Interviewer: The target is L-dopachrome isomerase from Desulfatibacillum: MPLIKIETNQAISEPARQGVMEKASAFVANLFGKTEQYVMVTLEPGKDMMFGATTGPTAQVTIKKIGLDAEKCSEYAKAVCDFLQQELDVPPDRVFAAFEDVNPKQLGWNGKTFG

The starting antibody Fv is: VH: QVQLQQSGAELSKPGASVKMSCKASGYDFAYYAMHWIKQRPGQGLEWIGYIRPYDDEIEYNQNFKDKATLTADKSSSTAYMELSSLTSEDSAVYYCARGQLNFKYWGQGTTLTVSS VL: DIQLTQSPSSLAVSAGDNVTMSCKSSQSLLDDAGVFNYLAWYQQKPGQSPKLLIYWASSRYSGVPDRFTGSGSGTDFTLTISRVQVEDLAIYYCHQSGDGTTFGGGTKLEIK

Modelled complex:
């Protein structure tokens, strides 16, 4: 049940946006050993963003997941940076990645919760 | 529209130094590392190092740390490589390339010939 | 240092053949999260700069024909070219970015 939100000041042409979302969905599924069935991707390009007092290329990624292992977040953060650099041309030192463990009783789908 | 335009062919003598350039366009030069790669005639590719213009972070292949000097000029969007104490083994094509995980963009190469 | 060994060093085939070439790494190129193999393939045609073909072991770069297929994980990687064409005459290099930057020695493909 991973949810990934990608916010960046990088421009992505409208024809390319679907391809980026598809790659992000596959990436998150692989990262957590899940199928894509319950993966949600939100892609927000072209945002007004500043990092380190400059407006150079930057991104923020938020990942929400039931049963997120905090001890693996450094590995996850590295993989997120690699993905953003490869697919969105964002330098890794200008990325924040935030990981949120979600209580299954507080995540709804199809009118029910997972818990 | 990313382009890397390298300086022209060089003919040098043993013991001299040479400085070649790689002018970048079509992207924000400061935020992406520029790599340099050597190819001797009929041989494979050998990574020399990179420079990131934003903060002048530099890394060298150990084999080149006493041979190559990397610099960058943000105002002209140009990366430079200087090779010192030239020998015949320095005769090669030298490429600049933009990347880190892989090299999507390459310059056309600068041929250096070191003749005795 | 990670070493990449490519084989064969050269091969000659007829147009329309399928070819396979190998790249072996002295260390695993799989990232700590188990998602990415830090292995790329490049094509260098005579007189030209190298061009990226495959990244992360199996992802085709934009504009690369689907007859080029990368596969493998960890230490053993393969580039397959189906229905080889005359314009595929080139040297093919593998490249790792897991620890520093290293290229394999190349595989030269000739068309009879």
């Amino acid at each position: 049940m991973p949810l990934i939100k990608i916010e960046t000041n990088q421009a992505i042409s409208e024809p390319a946006r679907q391809g980026v979302m598809e790659k992000a969905s596959a990436f998150v599924a692989n990262l957590f050993g899940k199928t894509e069935q319950y993966v949600m991707v939100t892609l927000e390009p072209g945002k007004d963003m500043m990092f380190g007092a400059t407006t150079g290329p930057t991104a923020q990624v938020t990942i929400k997941k039931i049963g997120l292992d905090a001890e693996k977040c450094s590995e996850y953060a590295k993989a997120v940076c690699d993905f953003l650099q490869q697919e969105l041309d964002v330098p890794p030192d200008r990325v924040f990645a935030a990981f949120e463990d979600v209580n299954p009783k507080q995540l709804g789908w199809n009118g029910k919760t997972f818990g | 529209q990313v382009q890397l335009q390298q300086s022209g062919a060089e003919l040098s003598k043993p013991g001299a130094s040479v400085k070649m350039s790689c002018k970048a366009s079509g992207y924000d030069f400061a935020y992406y590392a520029m790599h340099w790669i050597k190819q001797r005639p009929g041989q494979g590719l050998e990574w020399i190092g990179y420079i990131r213009p934003y903060d002048d972070e530099i890394e060298y292949n150990q084999n080149f740390k006493d041979k190559a000097t990397l610099t960058a000029d943000k105002s002209s969007s140009t990366a430079y490589m200087e090779l010192s104490s030239l020998t015949s083994e320095d005769s090669a094509v030298y490429y600049c390339a933009r990347g880190q995980l892989n090299f999507k963009y390459w310059g056309q190469g600068t041929t250096l010939t070191v003749s005795s | 240092d990670i070493q990449l060994t490519q084989s064969p060093s050269s091969l000659a085939v007829s147009a329309g053949d399928n070819v396979t070439m190998s790249c072996k790494s002295s260390q695993s190129l799989l990232d700590d999260a188990g998602v990415f193999n830090y292995l790329a393939w490049y094509q260098q045609k005579p007189g030209q700069s190298p061009k990226l073909l495959i990244y992360w072991a199996s992802s085709r770069y934009s504009g690369v024909p689907d007859r080029f297929t990368g596969s493998g994980s960890g230490t053993d990687f393969t580039l397959t070219i189906s229905r080889v064409q005359v314009e595929d005459l080139a040297i093919y290099y593998c490249h790792q970015s897991g620890d520093g930057t290293t290229f394999g020695g190349g595989t030269k493909l000739e068309i009879k």

Where do they meet?

Designer: VL lies against two target helices, one carrying K23 and F27, the other running from E75 to E87. VH reaches that second helix too, along with loops bearing P57, D89, D93 and R94. Numbering is sequential along each chain. Every structure and outcome here is a prediction, with nothing measured.

Interviewer: The starting design is our template. What happens with VH R98I and K104N?

Designer: The pair scores far below it. In the template's CDR-H3, R98 forms a salt bridge with target D89, and K104 hydrogen-bonds to the backbone of target Q86. The variant has no reliable placement. Removing positive charge beside an aspartate is a plausible cause, though the edits can't be separated.

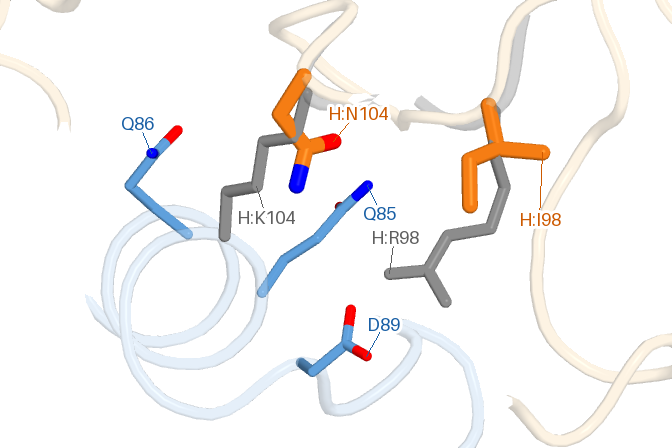
VH R98I and K104N laid onto the template's pose near target Q85, Q86 and D89, with old side chains gray, new ones orange and target residues blue. Throughout, dashed lines are the polar contacts of just the one model drawn; the description keeps to bonds found in a majority of the models.

Interviewer: How about VH Y32F with VL A33S?

Designer: That scores far below the template. VH Y32, in CDR-H1, hydrogen-bonds to target Q10 and the D89 backbone. Phenylalanine, lacking the hydroxyl, still touches P57 and D89 but loses both bonds and the P91 contact. In CDR-L1, residue 33 shifts from target E75 to F27, while VL D32 leaves E75 and VL V35 leaves F27. Either disturbance could matter.

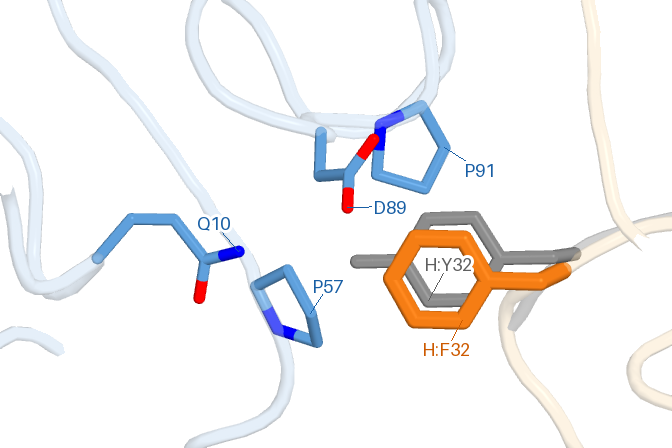
VH Y32F with target Q10, P57, D89 and P91.

Interviewer: And VH Q100N alone?

Designer: It scores level with the template, which stays. The shorter amide still rests against target Q85 but no longer hydrogen-bonds to it, so that bond seems to contribute little.

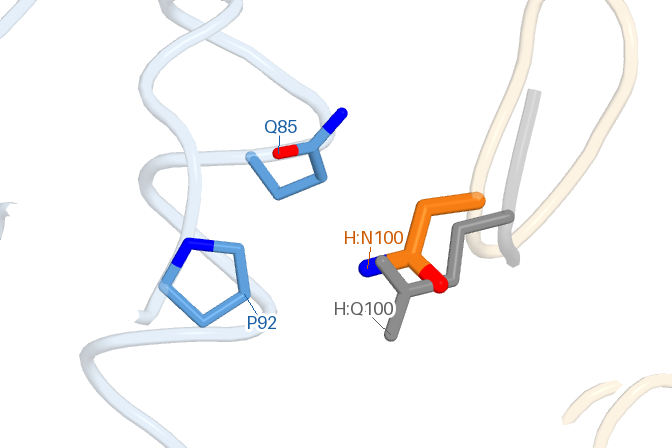
VH Q100N with target Q85 and P92.

Interviewer: What does VL Y55K do?

Designer: The design scores far below the template. This framework tyrosine lies against target Q86 and E87 and hydrogen-bonds to K23 and E87. With lysine, the prediction finds no dependable pose. A positive charge might seem suited to E87, but it apparently can't replace a ring that holds a hydroxyl between oppositely charged residues.

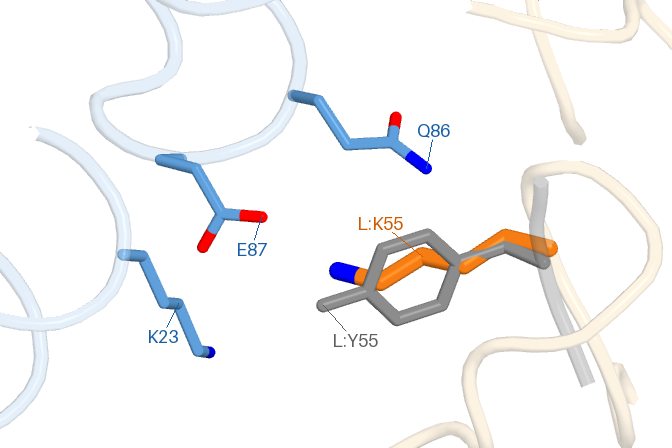
VL Y55K with target K23, Q86 and E87.

Interviewer: What about VL Y38D?

Designer: It too scores far below. Y38, in CDR-L1, hydrogen-bonds to target K78 and D82 and leans on D82. The variant's placement is uncertain, but aspartate is probably too short for those bonds, and it brings negative charge toward D82.

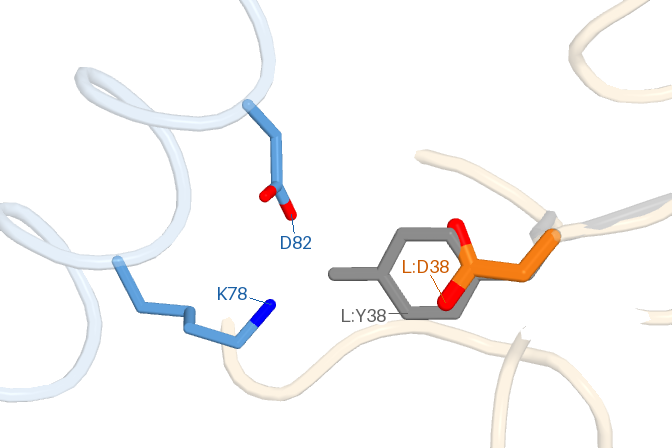
VL Y38D laid onto the template's pose near target K78 and D82.

Interviewer: Suppose we combine VH L101D and VL D32P.

Designer: Together they score far below the template. Beforehand, VH L101 touches target D82 and VL D32 touches E75. Afterward, no pose is trustworthy. An aspartate facing D82 could be repelled, but this round alone can't assign blame.

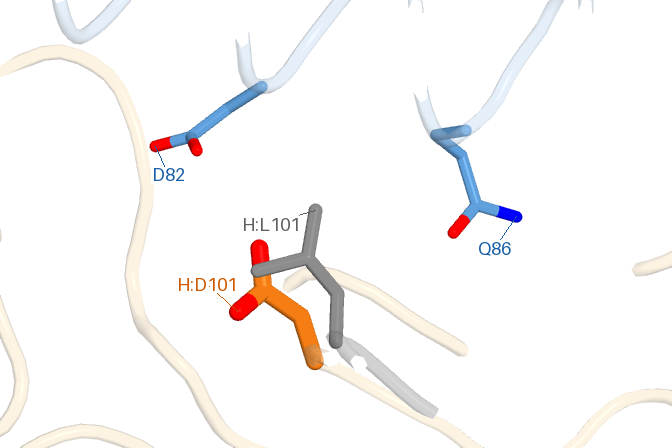
VH L101D with target D82 and Q86.

Interviewer: How does VH N102T fare?

Designer: It scores above the template and replaces it. Threonine keeps the asparagine's hydrogen bond to target Q86 and adds close packing against that residue. Nearby, VH K104 gains a salt bridge with target D89, while VH Q100 loses its bond to Q85. A compact, branched polar residue may seat CDR-H3 better.

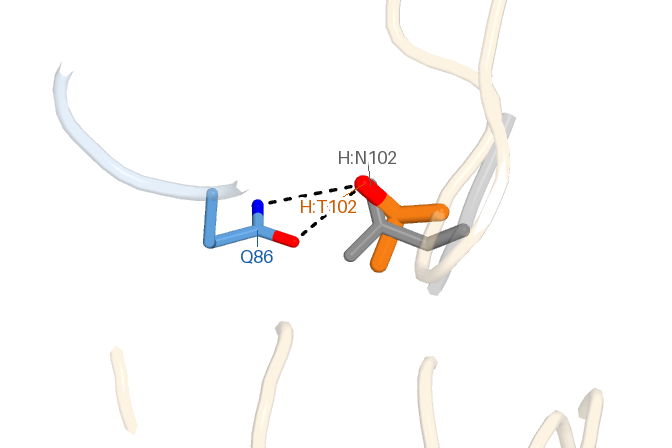
VH N102T with target Q86.

Interviewer: From there, what about VH Q100K with VL D32P?

Designer: This pair scores above the template, and both edits carry forward. VH Q100 only grazes target Q85, whereas lysine rests against it. VL P32 keeps the E75 contact and adds target K78. Proline may stiffen CDR-L1, and both edits make the binder less negative near an acidic helix, but neither can take sole credit. Since proline is tolerated here, L101D looks the likelier problem in the earlier pairing.

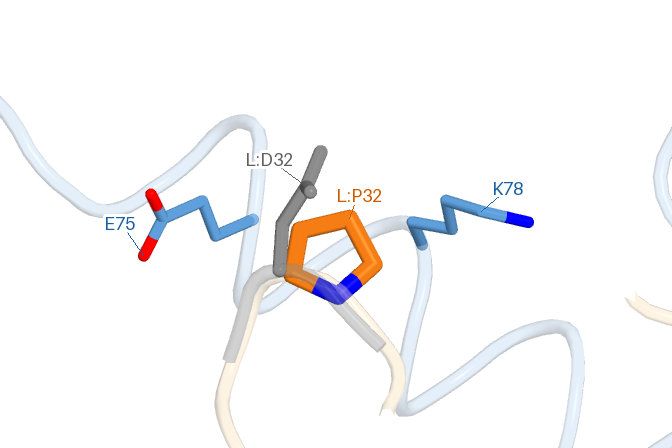
VL D32P with target E75 and K78.

Interviewer: Next is VL F36Y with VL Y55T.

Designer: The combination scores far below the template. Y36 keeps the phenylalanine's contacts with target F27, A79, D82 and F83. T55, however, retains only Q86, losing the hydrogen bonds to K23 and E87. The VH K104 salt bridge also goes, as do the packing of VH T102 on Q86 and VL P32 on K78. The contacts point more toward position 55, without isolating it.

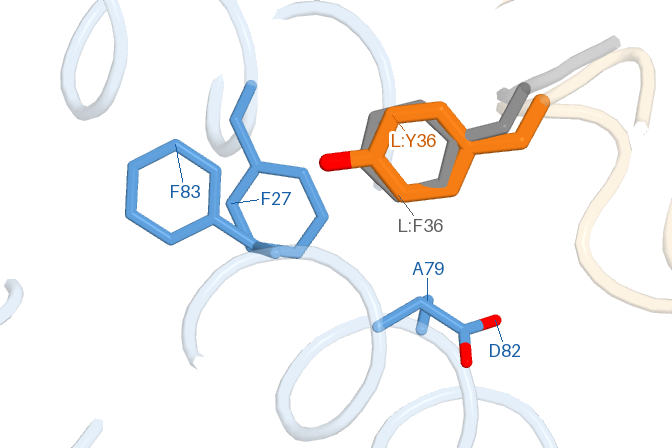
VL F36Y with target F27, A79, D82 and F83.

Interviewer: And VL Y55V by itself?

Designer: Far below the template is where it scores. Like threonine, valine touches only target Q86 and makes neither hydrogen bond. VH K100 also slips off Q85, and VL P32 off K78. With charged, polar and hydrophobic replacements all faring badly, the position appears to need tyrosine's reach, ring and hydroxyl.

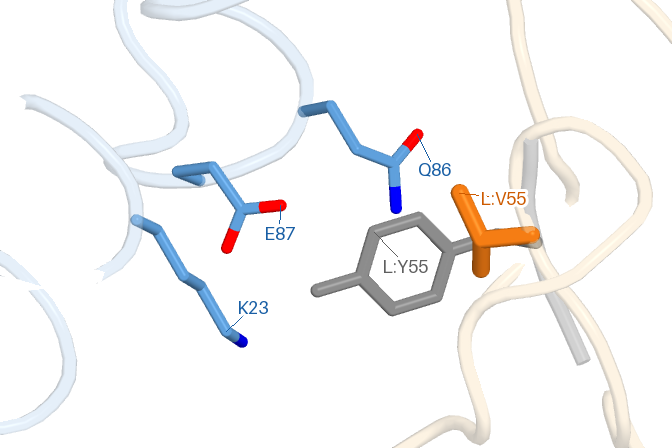
VL Y55V with target K23, Q86 and E87.

Interviewer: What comes of VH Y31Q with VL F36Y?

Designer: They score far below the template. There, VH Y31 covers target G56, P57 and R94 and hydrogen-bonds to T54. Glutamine merely brushes P57, P91 and R94. VL Y36 now holds only F27, while VH Y32 loses its bond to Q10 and VH L101 its contact with Q85. Both aromatic patches erode, so the cost can't be divided.

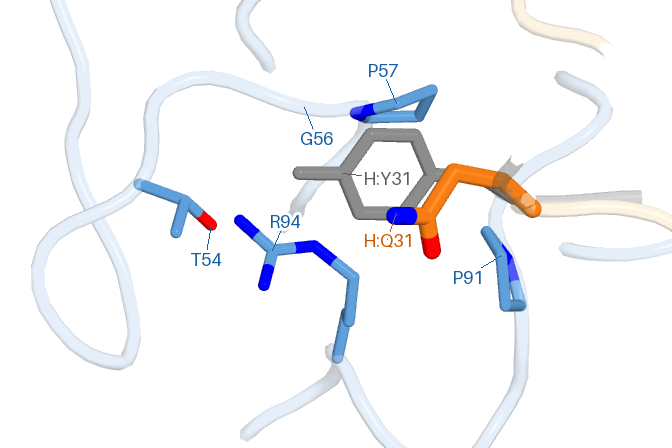
VH Y31Q with target T54, G56, P57, P91 and R94.

Interviewer: And VH Y31N with VL F36L, at the same positions?

Designer: This version also scores far below. VH N31 keeps only target P57. VL L36 reaches F27 and A79 but misses D82 and F83, and VL W56 loses F83 and E87. Smaller side chains probably cover these surfaces less well than rings, though neither edit is tested alone.

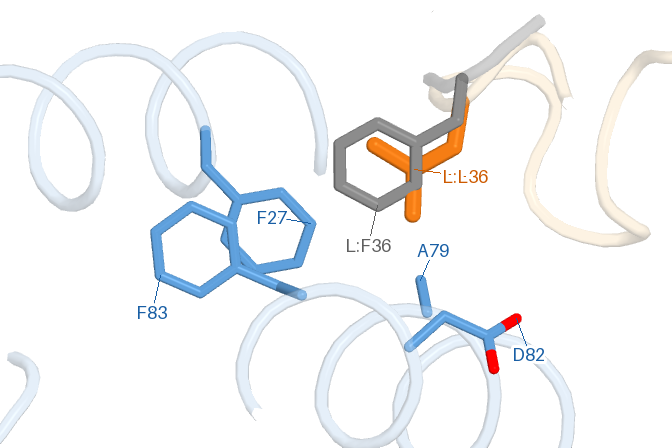
VL F36L with target F27, A79, D82 and F83.

Interviewer: What does VH D55R do?

Designer: It scores above the template and takes its place. The aspartate, in CDR-H2, has no consistent target contact. Arginine forms a salt bridge with target D93, already a partner of VH R52. Neighboring VH Y54 now settles against D93 and R94 and hydrogen-bonds to R94. Reversing the charge likely lets the loop engage this patch more fully.

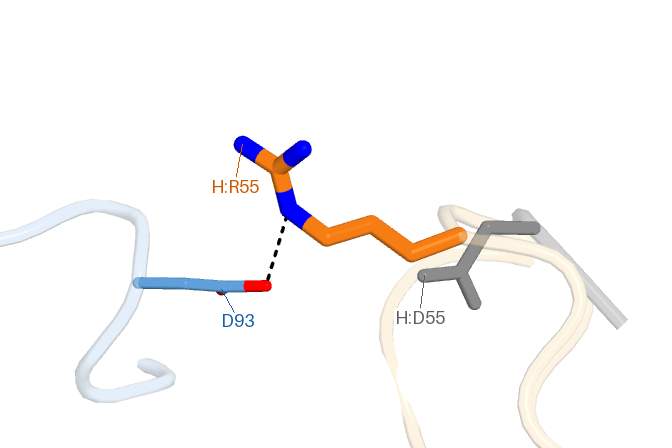
VH D55R with target D93.

Interviewer: How about VH T102L?

Designer: Leucine scores below the template. It still touches target Q86 but can't hydrogen-bond to it, and VL W56 loses contact with E87. Asparagine and threonine both make that bond, so packing alone seems insufficient.

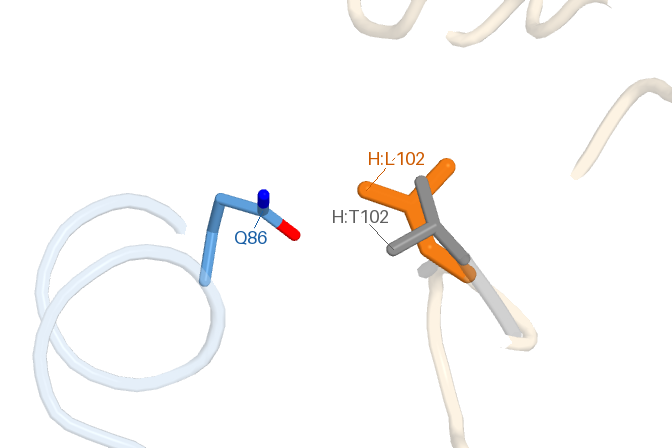
VH T102L with target Q86.

Interviewer: And VH K100R?

Designer: The two score about equally, so lysine stays. Arginine lies against target Q85 just as lysine does, and its larger charged group finds no new partner.

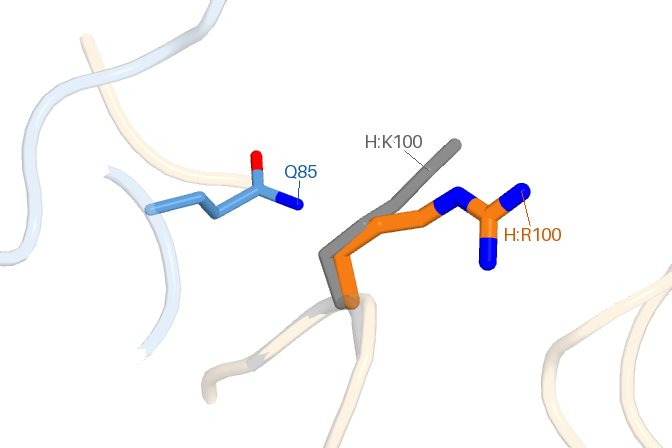
VH K100R with target Q85.

Interviewer: What about VH L101Y with VL Y38F?

Designer: That pairing scores below the template. VL F38 still touches target D82 but gives up the hydrogen bonds to K78 and D82. VH Y101 takes over both, while losing leucine's contact with Q85. Meanwhile VL D31 comes close to the like-charged D82, VL P32 leaves K78 and VL A33 leaves E75. Supplying the same bonds from the other chain seems not to make up for the disturbance to CDR-L1.

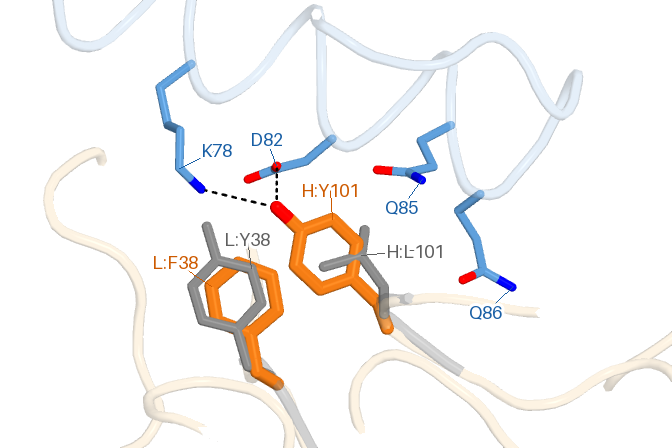
VH L101Y and VL Y38F with target K78, D82, Q85 and Q86.

Interviewer: And VH L101V with VH K104H?

Designer: These score below the template. Where leucine lies against target D82 and Q85, the shorter valine only skims them and Q86. Histidine makes no lasting contact, forfeiting the lysine's hold on Q86 and its salt bridge with D89. VH T102 loses its packing against Q86 too. Both edits shorten the reach of CDR-H3, and either may be responsible.

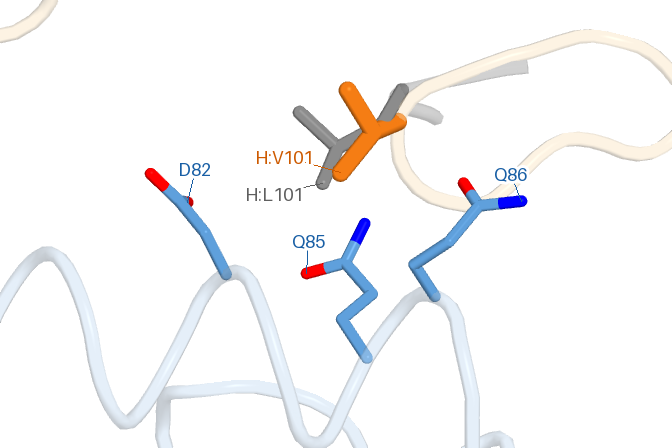
VH L101V with target D82, Q85 and Q86.

Interviewer: Which design comes out best overall?

Designer: The one carrying VH D55R, Q100K and N102T with VL D32P. It scores far above the start, and its interface is predicted with confidence: VH: QVQLQQSGAELSKPGASVKMSCKASGYDFAYYAMHWIKQRPGQGLEWIGYIRPYRDEIEYNQNFKDKATLTADKSSSTAYMELSSLTSEDSAVYYCARGKLTFKYWGQGTTLTVSS VL: DIQLTQSPSSLAVSAGDNVTMSCKSSQSLLDPAGVFNYLAWYQQKPGQSPKLLIYWASSRYSGVPDRFTGSGSGTDFTLTISRVQVEDLAIYYCHQSGDGTTFGGGTKLEIK

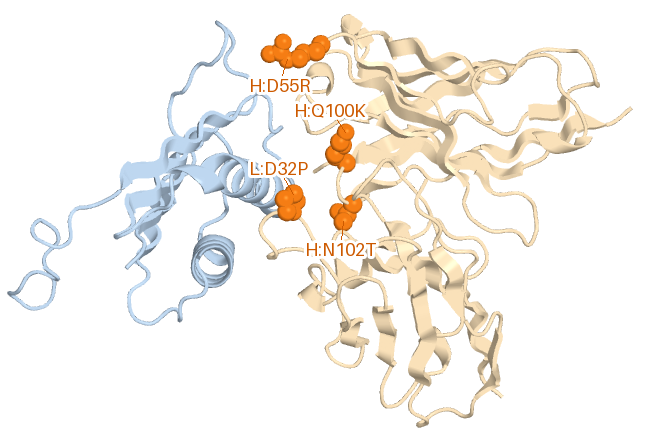
The whole final complex, with the target pale blue, the binder pale orange and side chains that differ from the start as orange spheres.

Interviewer: So what does this target want from a binder?

Designer: The predictions favor aromatic contacts on its helices and loops, with positive charge facing its exposed aspartates. The clearest cases are tyrosines at VL 55, spanning target K23 and E87, and VL 38, spanning K78 and D82. VL F36 and W56 cover the area around target F83, and VH Y31 and Y32 the loops around P57, though the evidence for F36, Y31 and Y32 comes from paired edits, and W56 is never changed.

For charge, they favor VH R52 and R55 at target D93, and VH R98 and K104 at D89. VH 102 does best with a small hydrogen-bonding side chain for Q86, leucine is the best option seen at VH 101, and VH 100 tolerates several polar residues. Proline suits VL 32, at least alongside VH K100. They argue against shrinking the contact rings, removing bonded hydroxyls, stripping positive charge near target D89, and placing acidic residues near D82 or D93.